# Side-chain substitutions in a nanobody against a thioredoxin family protein

Target, a thioredoxin family protein from Actinomycetes: MQQQTLRDLGVDPGSRVTLLQFSSAFCAPCRATRRVLAGVAAMVDGVEHLEVDAESHLDAVRALDVTGTPTTLIVAGGEVVQRAGGVPTRAQVLAAVAKTLESA

Starting nanobody, numbered sequentially along the chain: QVQLQESGGGLVQPGGSLRLSCAASGDISSIKLVGWYRQAPGHQRELVAVKLDSGYIIYTESVKGRFTISRDNARKMVYLQMNSLKPEDTAVYYCNAHTVPDSWGSEDEDEYWGQGTQVTVSS

Predicted starting complex, target first:
Amino acid sequence: MQQQTLRDLGVDPGSRVTLLQFSSAFCAPCRATRRVLAGVAAMVDGVEHLEVDAESHLDAVRALDVTGTPTTLIVAGGEVVQRAGGVPTRAQVLAAVAKTLESA
Amino acid sequence: QVQLQESGGGLVQPGGSLRLSCAASGDISSIKLVGWYRQAPGHQRELVAVKLDSGYIIYTESVKGRFTISRDNARKMVYLQMNSLKPEDTAVYYCNAHTVPDSWGSEDEDEYWGQGTQVTVSS
Repeated sequence: MQQQTLRDLGVDPGSRVTLLQFSSAFCAPCRATRRVLAGVAAMVDGVEHLEVDAESHLDAVRALDVTGTPTTLIVAGGEVVQRAGGVPTRAQVLAAVAKTLESA
Repeated sequence: QVQLQESGGGLVQPGGSLRLSCAASGDISSIKLVGWYRQAPGHQRELVAVKLDSGYIIYTESVKGRFTISRDNARKMVYLQMNSLKPEDTAVYYCNAHTVPDSWGSEDEDEYWGQGTQVTVSS
């Protein structure tokens, strides 16, 4: 169920971790989140950042139970393993990525 | 408040070793992530290594197998053992520490940086 939605959104099955961000227009917190997530993905091998416009992907928003923006889903092995709303710091994202890699 | 002070930098020949130390002062009990970053002239600051309190460690690819990060909470120290040093490792090395709140968007996170220590690898 969620695996197909994730593939339809473009989650790369070759990535060890995907930081899947849902955003909306005119959203300063979404821009701040983008900057942090992209930075971590650039630093850590096997991590990708994928940003999805929530307003143009309402079926995915419903299927993945996304309730606001910014929301970040951490995806590994075709599954959502963690989710969080709000603007993260670099340390929070690194900690979440490390926990995900540790469990894999 | 946590303050960080690096030491152990210097001039070393290629193939040599250095051990960087980072002394923390203050209450470190809430520090969940420690790390080392480096910045060469004309480059952006880049990650070298991070270590979580769980023990999980991430290294940048160019230093894997050569560098080791460690943490001694009793002595309030973070270390970076650097072996098989190369000229491209030349940079200012910075110690970094974070509290990491469980909830994203919390205002409780504090980030701390040292002043940096120079490592120069040249023949």

All structures and outcomes described here were predicted by computation, and none came from experiment.

## G105R

When G105R was made in the starting design, the first template, predicted binding was comparable. Gly105 in CDR3 had formed a backbone-to-backbone hydrogen bond with target Val87. Arginine lost that bond and only grazed target Gln92. Other contacts shifted too, and gains such as a hydrogen bond from binder Ser54 to target Glu102 may have offset the losses. The template kept glycine.

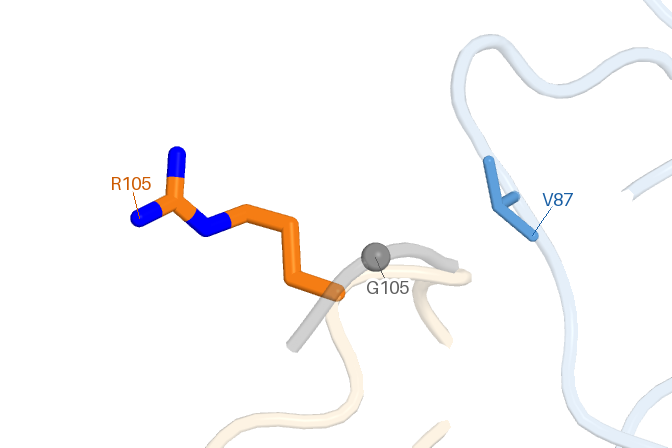
G105R near target Val87, with the old side chain in gray, the new one in orange and target residues in blue. In every panel, a dashed line is a polar contact in that particular model; only those that persist from model to model count as bonds in the text.

## W104H

Against the template, the W104H mutant lost heavily on predicted affinity. Trp104 in CDR3 had rested against target Thr72, Ala84, Pro88, Gln92 and Val93, bridging strand, loop and helix. With histidine, no reliable binding arrangement emerged. Its smaller, more polar ring was probably a poor match for this largely nonpolar patch.

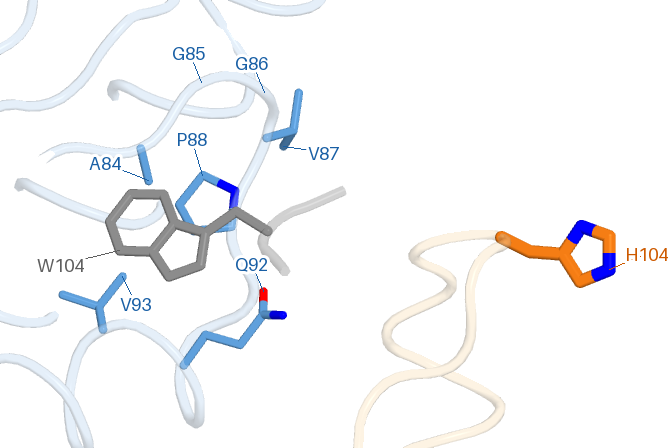
W104H laid onto the template's pose, near target Ala84, Pro88, Gln92 and Val93.

## W104M

W104M was tried, and modelled binding held steady. Methionine kept tryptophan's contacts with target Thr72, Ala84, Gln92 and Val93, left Pro88, and reached Ile74, Gln82 and Ala96, while the neighbouring CDR3 backbone rearranged its hydrogen bonds. A long, flexible hydrophobic chain could apparently replace the aromatic ring. With no advantage to methionine, Trp104 stayed.

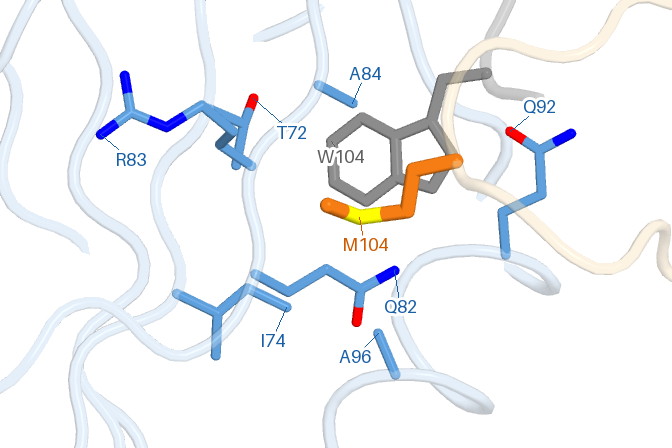
W104M among target Thr72, Ile74, Gln82, Ala84, Gln92 and Ala96.

## S103N

The S103N substitution was predicted to leave the binder about as able to bind the target. Ser103 in CDR3 had hydrogen-bonded to target Gln92 through its backbone, and asparagine did likewise, as a main-chain interaction allows. Binder His98 lost its hydrogen bond to target Arg90 at no evident cost. The template was unchanged.

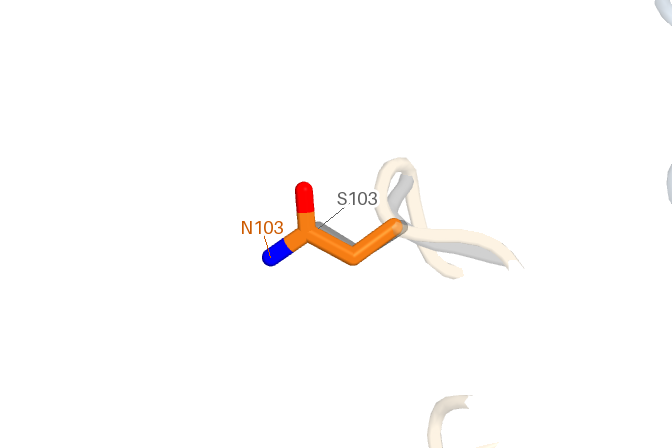
S103N, with no target residue near enough to be drawn.

## W104S

With W104S, predicted binding weakened sharply. The tryptophan contacts spanning target Thr72, Ala84, Pro88, Gln92 and Val93 gave way to a complex that could not be modelled with confidence. Taken with histidine and methionine, small, polar serine suggested that this position needed both reach and hydrophobicity.

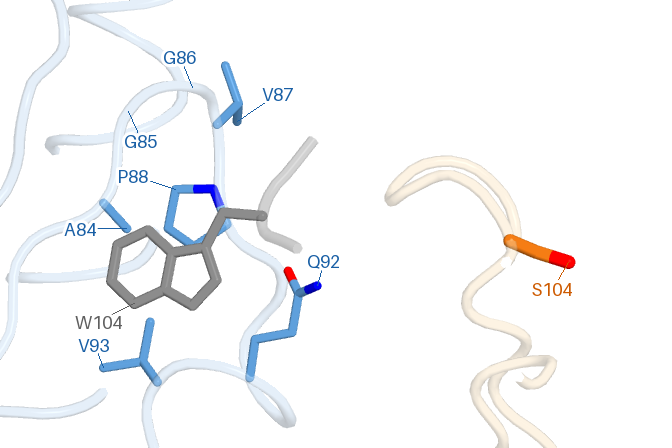
W104S superimposed on the template's pose, near target Ala84, Pro88, Gln92 and Val93.

## L52I

When L52I was made, predicted binding was better. Leu52 in CDR2 had lain against Ala95 and Ala98 of the target's C-terminal helix; isoleucine kept both and also touched Lys99. Binder Leu33 gained contact with target Leu94 and Ala95, and binder Ser54 hydrogen-bonded to target Glu102, although binder Pro101 lost some packing. Moving the side-chain branch nearer the backbone may have seated the binder more snugly on the helix. This mutant became the template.

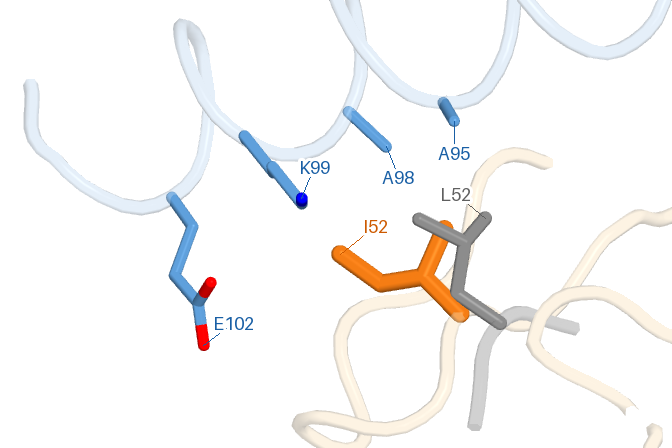
L52I beside target Ala95, Ala98, Lys99 and Glu102.

## I58Y

Against the new template, the I58Y mutant lost badly on predicted affinity. Ile58 in CDR2 had touched target Val44, Ala98 and Leu101. Tyrosine kept Val44 and added Met43 but left both residues of the C-terminal helix, and binder Ile52 lost target Lys99. The ring was probably too bulky for a hydrophobic niche that suited isoleucine.

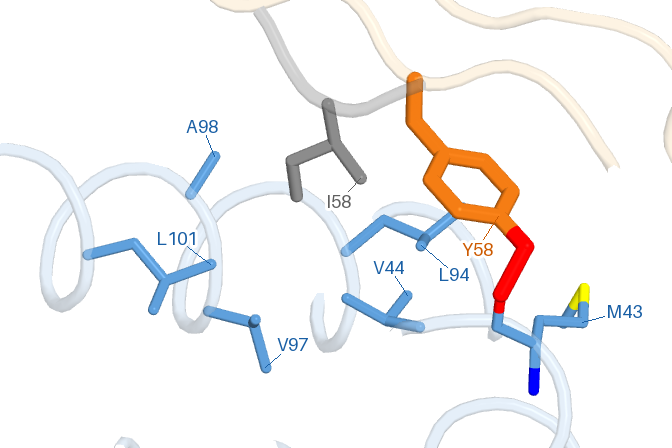
I58Y near target Met43, Val44, Ala98 and Leu101.

## S103G

S103G was tried, and modelled binding dropped. Glycine preserved serine's backbone hydrogen bond to target Gln92. Elsewhere, binder Pro101 regained packing against that glutamine, but binder Leu33 lost target Leu94 and Ala95, and framework Tyr37 lost its packing against target Arg90. Glycine's flexibility may have loosened CDR3 and disturbed the wider fit.

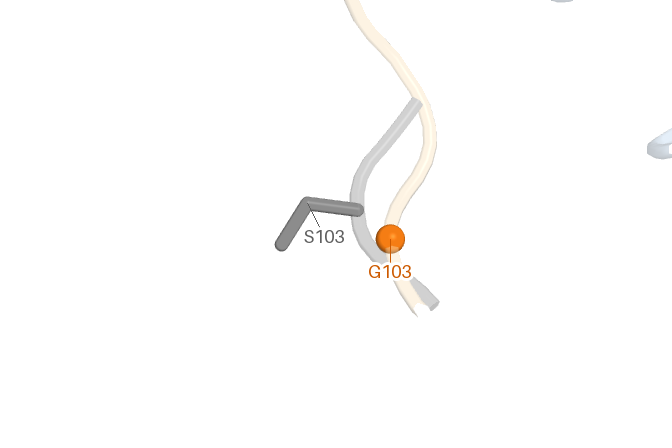
S103G, with no target residue within drawing range.

## S103K

The S103K substitution was predicted to leave the binder better able to bind the target. Lysine made the same backbone hydrogen bond to target Gln92 as serine, asparagine and glycine, and nothing changed elsewhere, so the contacts did not explain the gain. Lys103 joined Ile52 in the template.

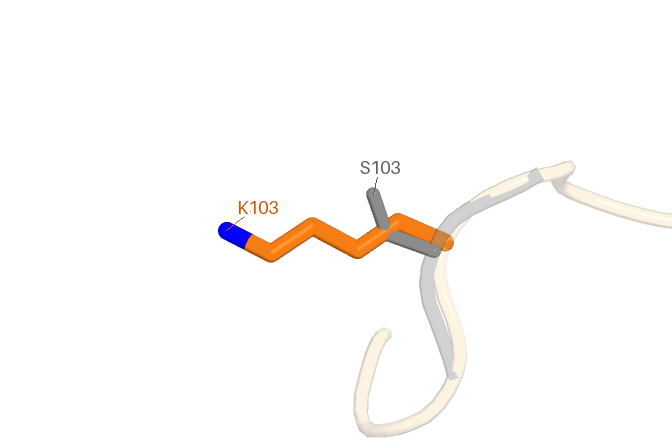
S103K, with no target residue close enough to appear.

## E109G

With E109G, predicted binding held steady. Glu109 in CDR3 had touched and hydrogen-bonded to target Thr89, just before the C-terminal helix. Glycine made no lasting contact, and the bond from binder His98 to target Arg90 also disappeared. Exposed hydrogen bonds often add little because water can replace them, which may have applied here. The template kept glutamate.

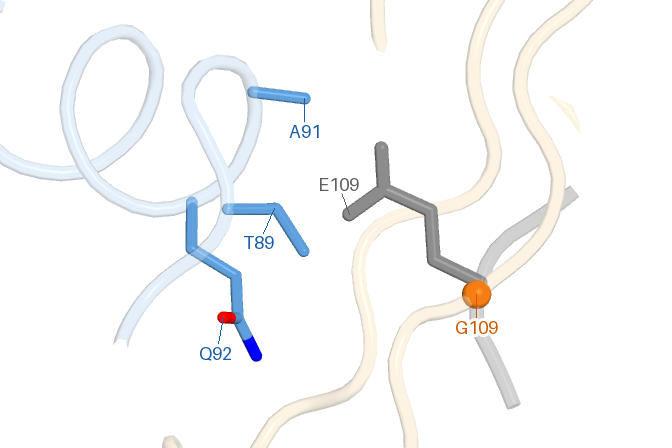
E109G near target Thr89, Ala91 and Gln92.

## S54N

When S54N was made, predicted binding was much poorer. Ser54 in CDR2 had hydrogen-bonded to target Glu102; asparagine kept that bond and also pressed against the glutamate. However, binder Leu33 lost target Ala95, and binder Ile58 lost target Leu101. The larger side chain may have nudged the binder off the helix, sacrificing hydrophobic packing for a local contact.

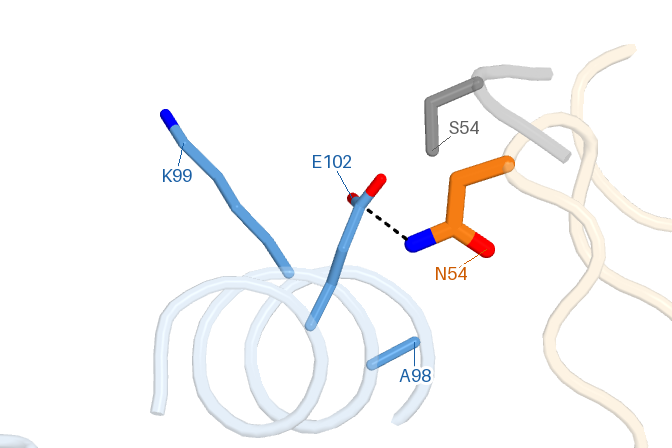
S54N beside target Ala98, Lys99 and Glu102.

## Y56L

Against the template, the Y56L mutant lost by a wide margin on predicted affinity. Tyr56 in CDR2 had covered target Ala98, Leu101 and Glu102. Leucine exchanged Leu101 for Lys99, while binder Ser54 lost its bond to target Glu102 and binder Leu33 lost target Ala95. Hydrophobicity alone was apparently not enough at this end of the helix.

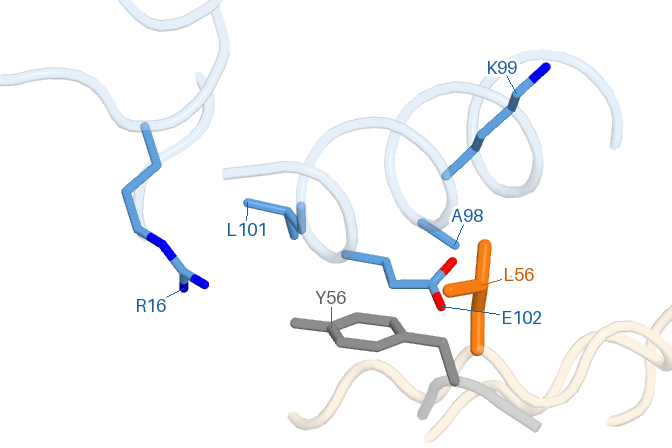
Y56L near target Ala98, Lys99, Leu101 and Glu102.

## Y56T

Y56T was tried, and modelled binding dropped steeply. Threonine kept tyrosine's contacts with target Ala98 and Glu102 and formed its own hydrogen bond to the glutamate, but did not reach Leu101. Binder Ser54 again lost its bond, although binder Pro101 gained packing against target Gln92. A hydroxyl on a short side chain seemed unable to make up for the lost coverage.

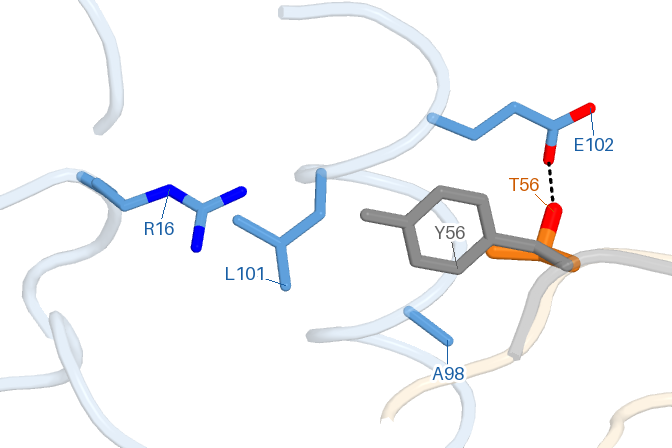
Y56T near target Ala98, Leu101 and Glu102.

## I52Y

The I52Y substitution was predicted to leave the binder far less able to bind the target. In this template Ile52 touched target Ala95 and Ala98, whereas tyrosine touched only Ala95. Binder Leu33 lost target Ala95, and binder Ile58 lost target Leu101. Alanines let a partner approach a helix closely, and a large ring probably prevented the approach that leucine and isoleucine allowed.

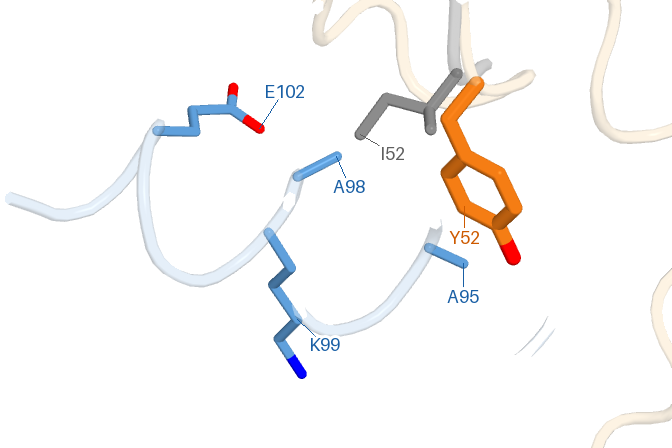
I52Y beside target Ala95, Ala98, Lys99 and Glu102.

## E111D

With E111D, predicted binding was essentially unchanged. Glu111 in CDR3 had formed a salt bridge with target Arg90, and the shorter aspartate maintained it, although binder His98 lost its bond to the same arginine. Either acidic side chain seemed adequate, and Glu111 was retained.

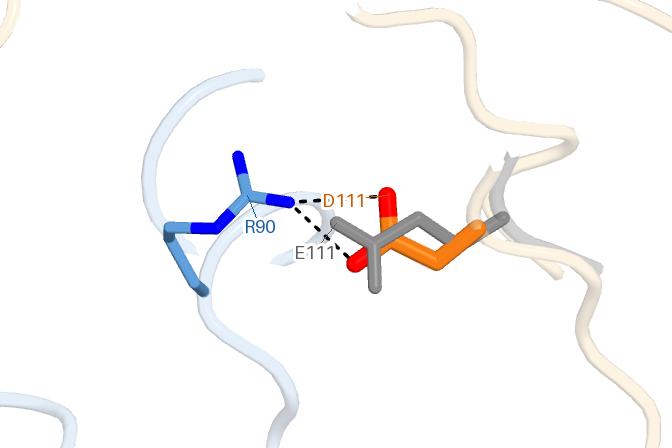
E111D with target Arg90.

## V50I

When V50I was made, predicted binding was comparable. Val50 in CDR2 had only brushed target Leu94, and isoleucine's extra carbon made this a firmer contact. The pairing was chemically suitable but perhaps added too little buried surface to matter. The template kept valine.

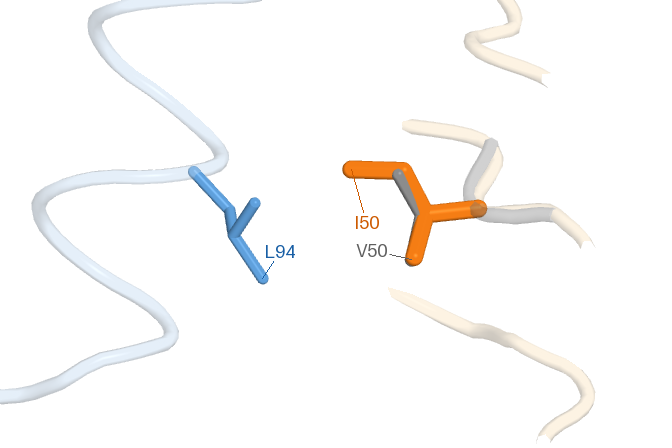
V50I with target Leu94.

## E109W

Against the template, the E109W mutant tied on predicted affinity. Tryptophan still touched target Thr89 but lacked glutamate's hydrogen bond, and binder Pro101 gained packing against target Gln92. Since glycine and tryptophan were both tolerated, position 109 appeared to contribute little. Glu109 stayed.

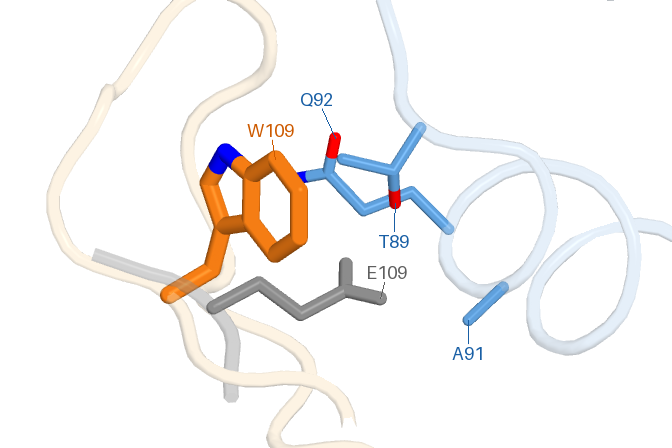
E109W near target Thr89, Ala91 and Gln92.

## Y56F

Y56F was tried, and modelled binding fell sharply. Phenylalanine, which lacks only tyrosine's hydroxyl, kept target Ala98 and Leu101 but lost Glu102. Of the residues tried here, only tyrosine touched Leu101 and Glu102 together. This suggested that both its ring and its polar tip mattered, although no hydrogen bond from that tip was identified.

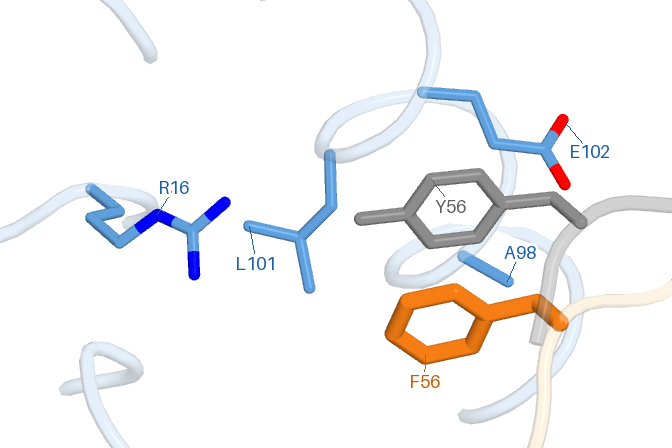
Y56F near target Arg16, Ala98, Leu101 and Glu102.

## H98N

The H98N substitution was predicted to leave the binder better able to bind the target. His98 in CDR3 had touched target Ala91 and hydrogen-bonded to target Arg90; asparagine kept only the Ala91 contact. Earlier mutants had shed that bond without penalty, so it was probably dispensable. A smaller polar residue may have fitted better, but the contacts did not account for the gain. Asn98 was carried forward.

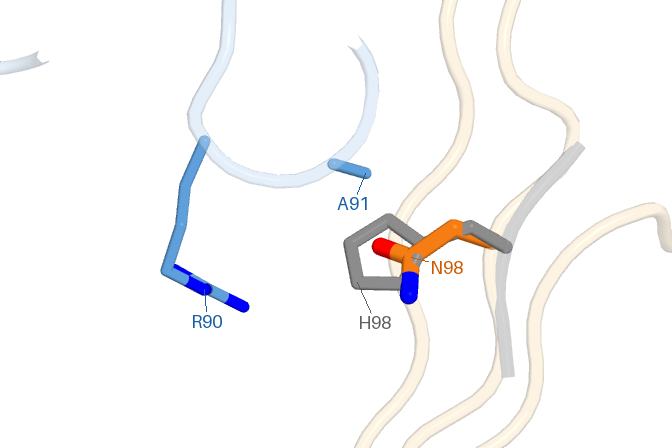
H98N beside target Arg90 and Ala91.

## The design with L52I, H98N and S103K

The best design overall combined these substitutions. It was predicted to bind far better than the starting nanobody, and its interface was modelled with confidence.

Final sequence: QVQLQESGGGLVQPGGSLRLSCAASGDISSIKLVGWYRQAPGHQRELVAVKIDSGYIIYTESVKGRFTISRDNARKMVYLQMNSLKPEDTAVYYCNANTVPDKWGSEDEDEYWGQGTQVTVSS

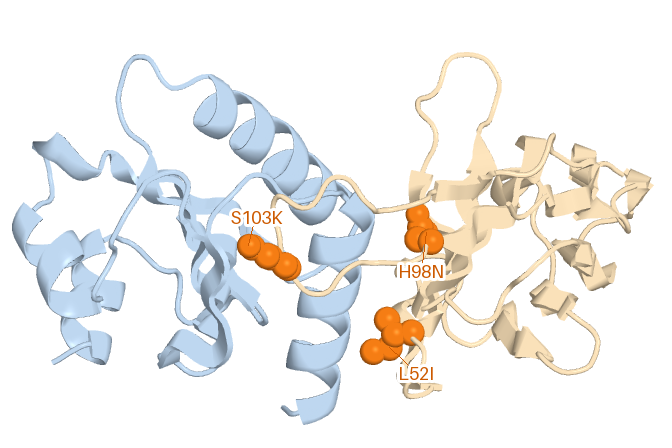
The final complex, with the target in pale blue, the binder in pale orange and the side chains changed by L52I, H98N and S103K as orange spheres.

## What the predictions favored for this target

The modelled interface centred on the target's C-terminal helix, from Arg90 to Glu102. Along it, the predictions favored compact aliphatic side chains, with binder Ile52 over target Ala95 and Ala98, and binder Ile58 between target Val44, Ala98 and Leu101. They also favored small, polar Ser54 facing target Glu102, and Tyr56 spanning target Leu101 and Glu102.

In CDR3, the predictions favored a large hydrophobic residue, tryptophan or methionine, at position 104 against target Thr72, Ala84 and Val93. Asparagine was preferred at binder position 98 and lysine at 103, for reasons the contacts left open. Either acid served at binder position 111 opposite target Arg90, though removing the charge was never tested. Binder positions 50, 105 and 109 tolerated the substitutions tried.

The predictions argued against tyrosine at binder positions 52 and 58, asparagine at 54, leucine, threonine or phenylalanine at 56, glycine at 103, and smaller polar residues at 104. Overall, they favored a close fit along the helix over any one added contact.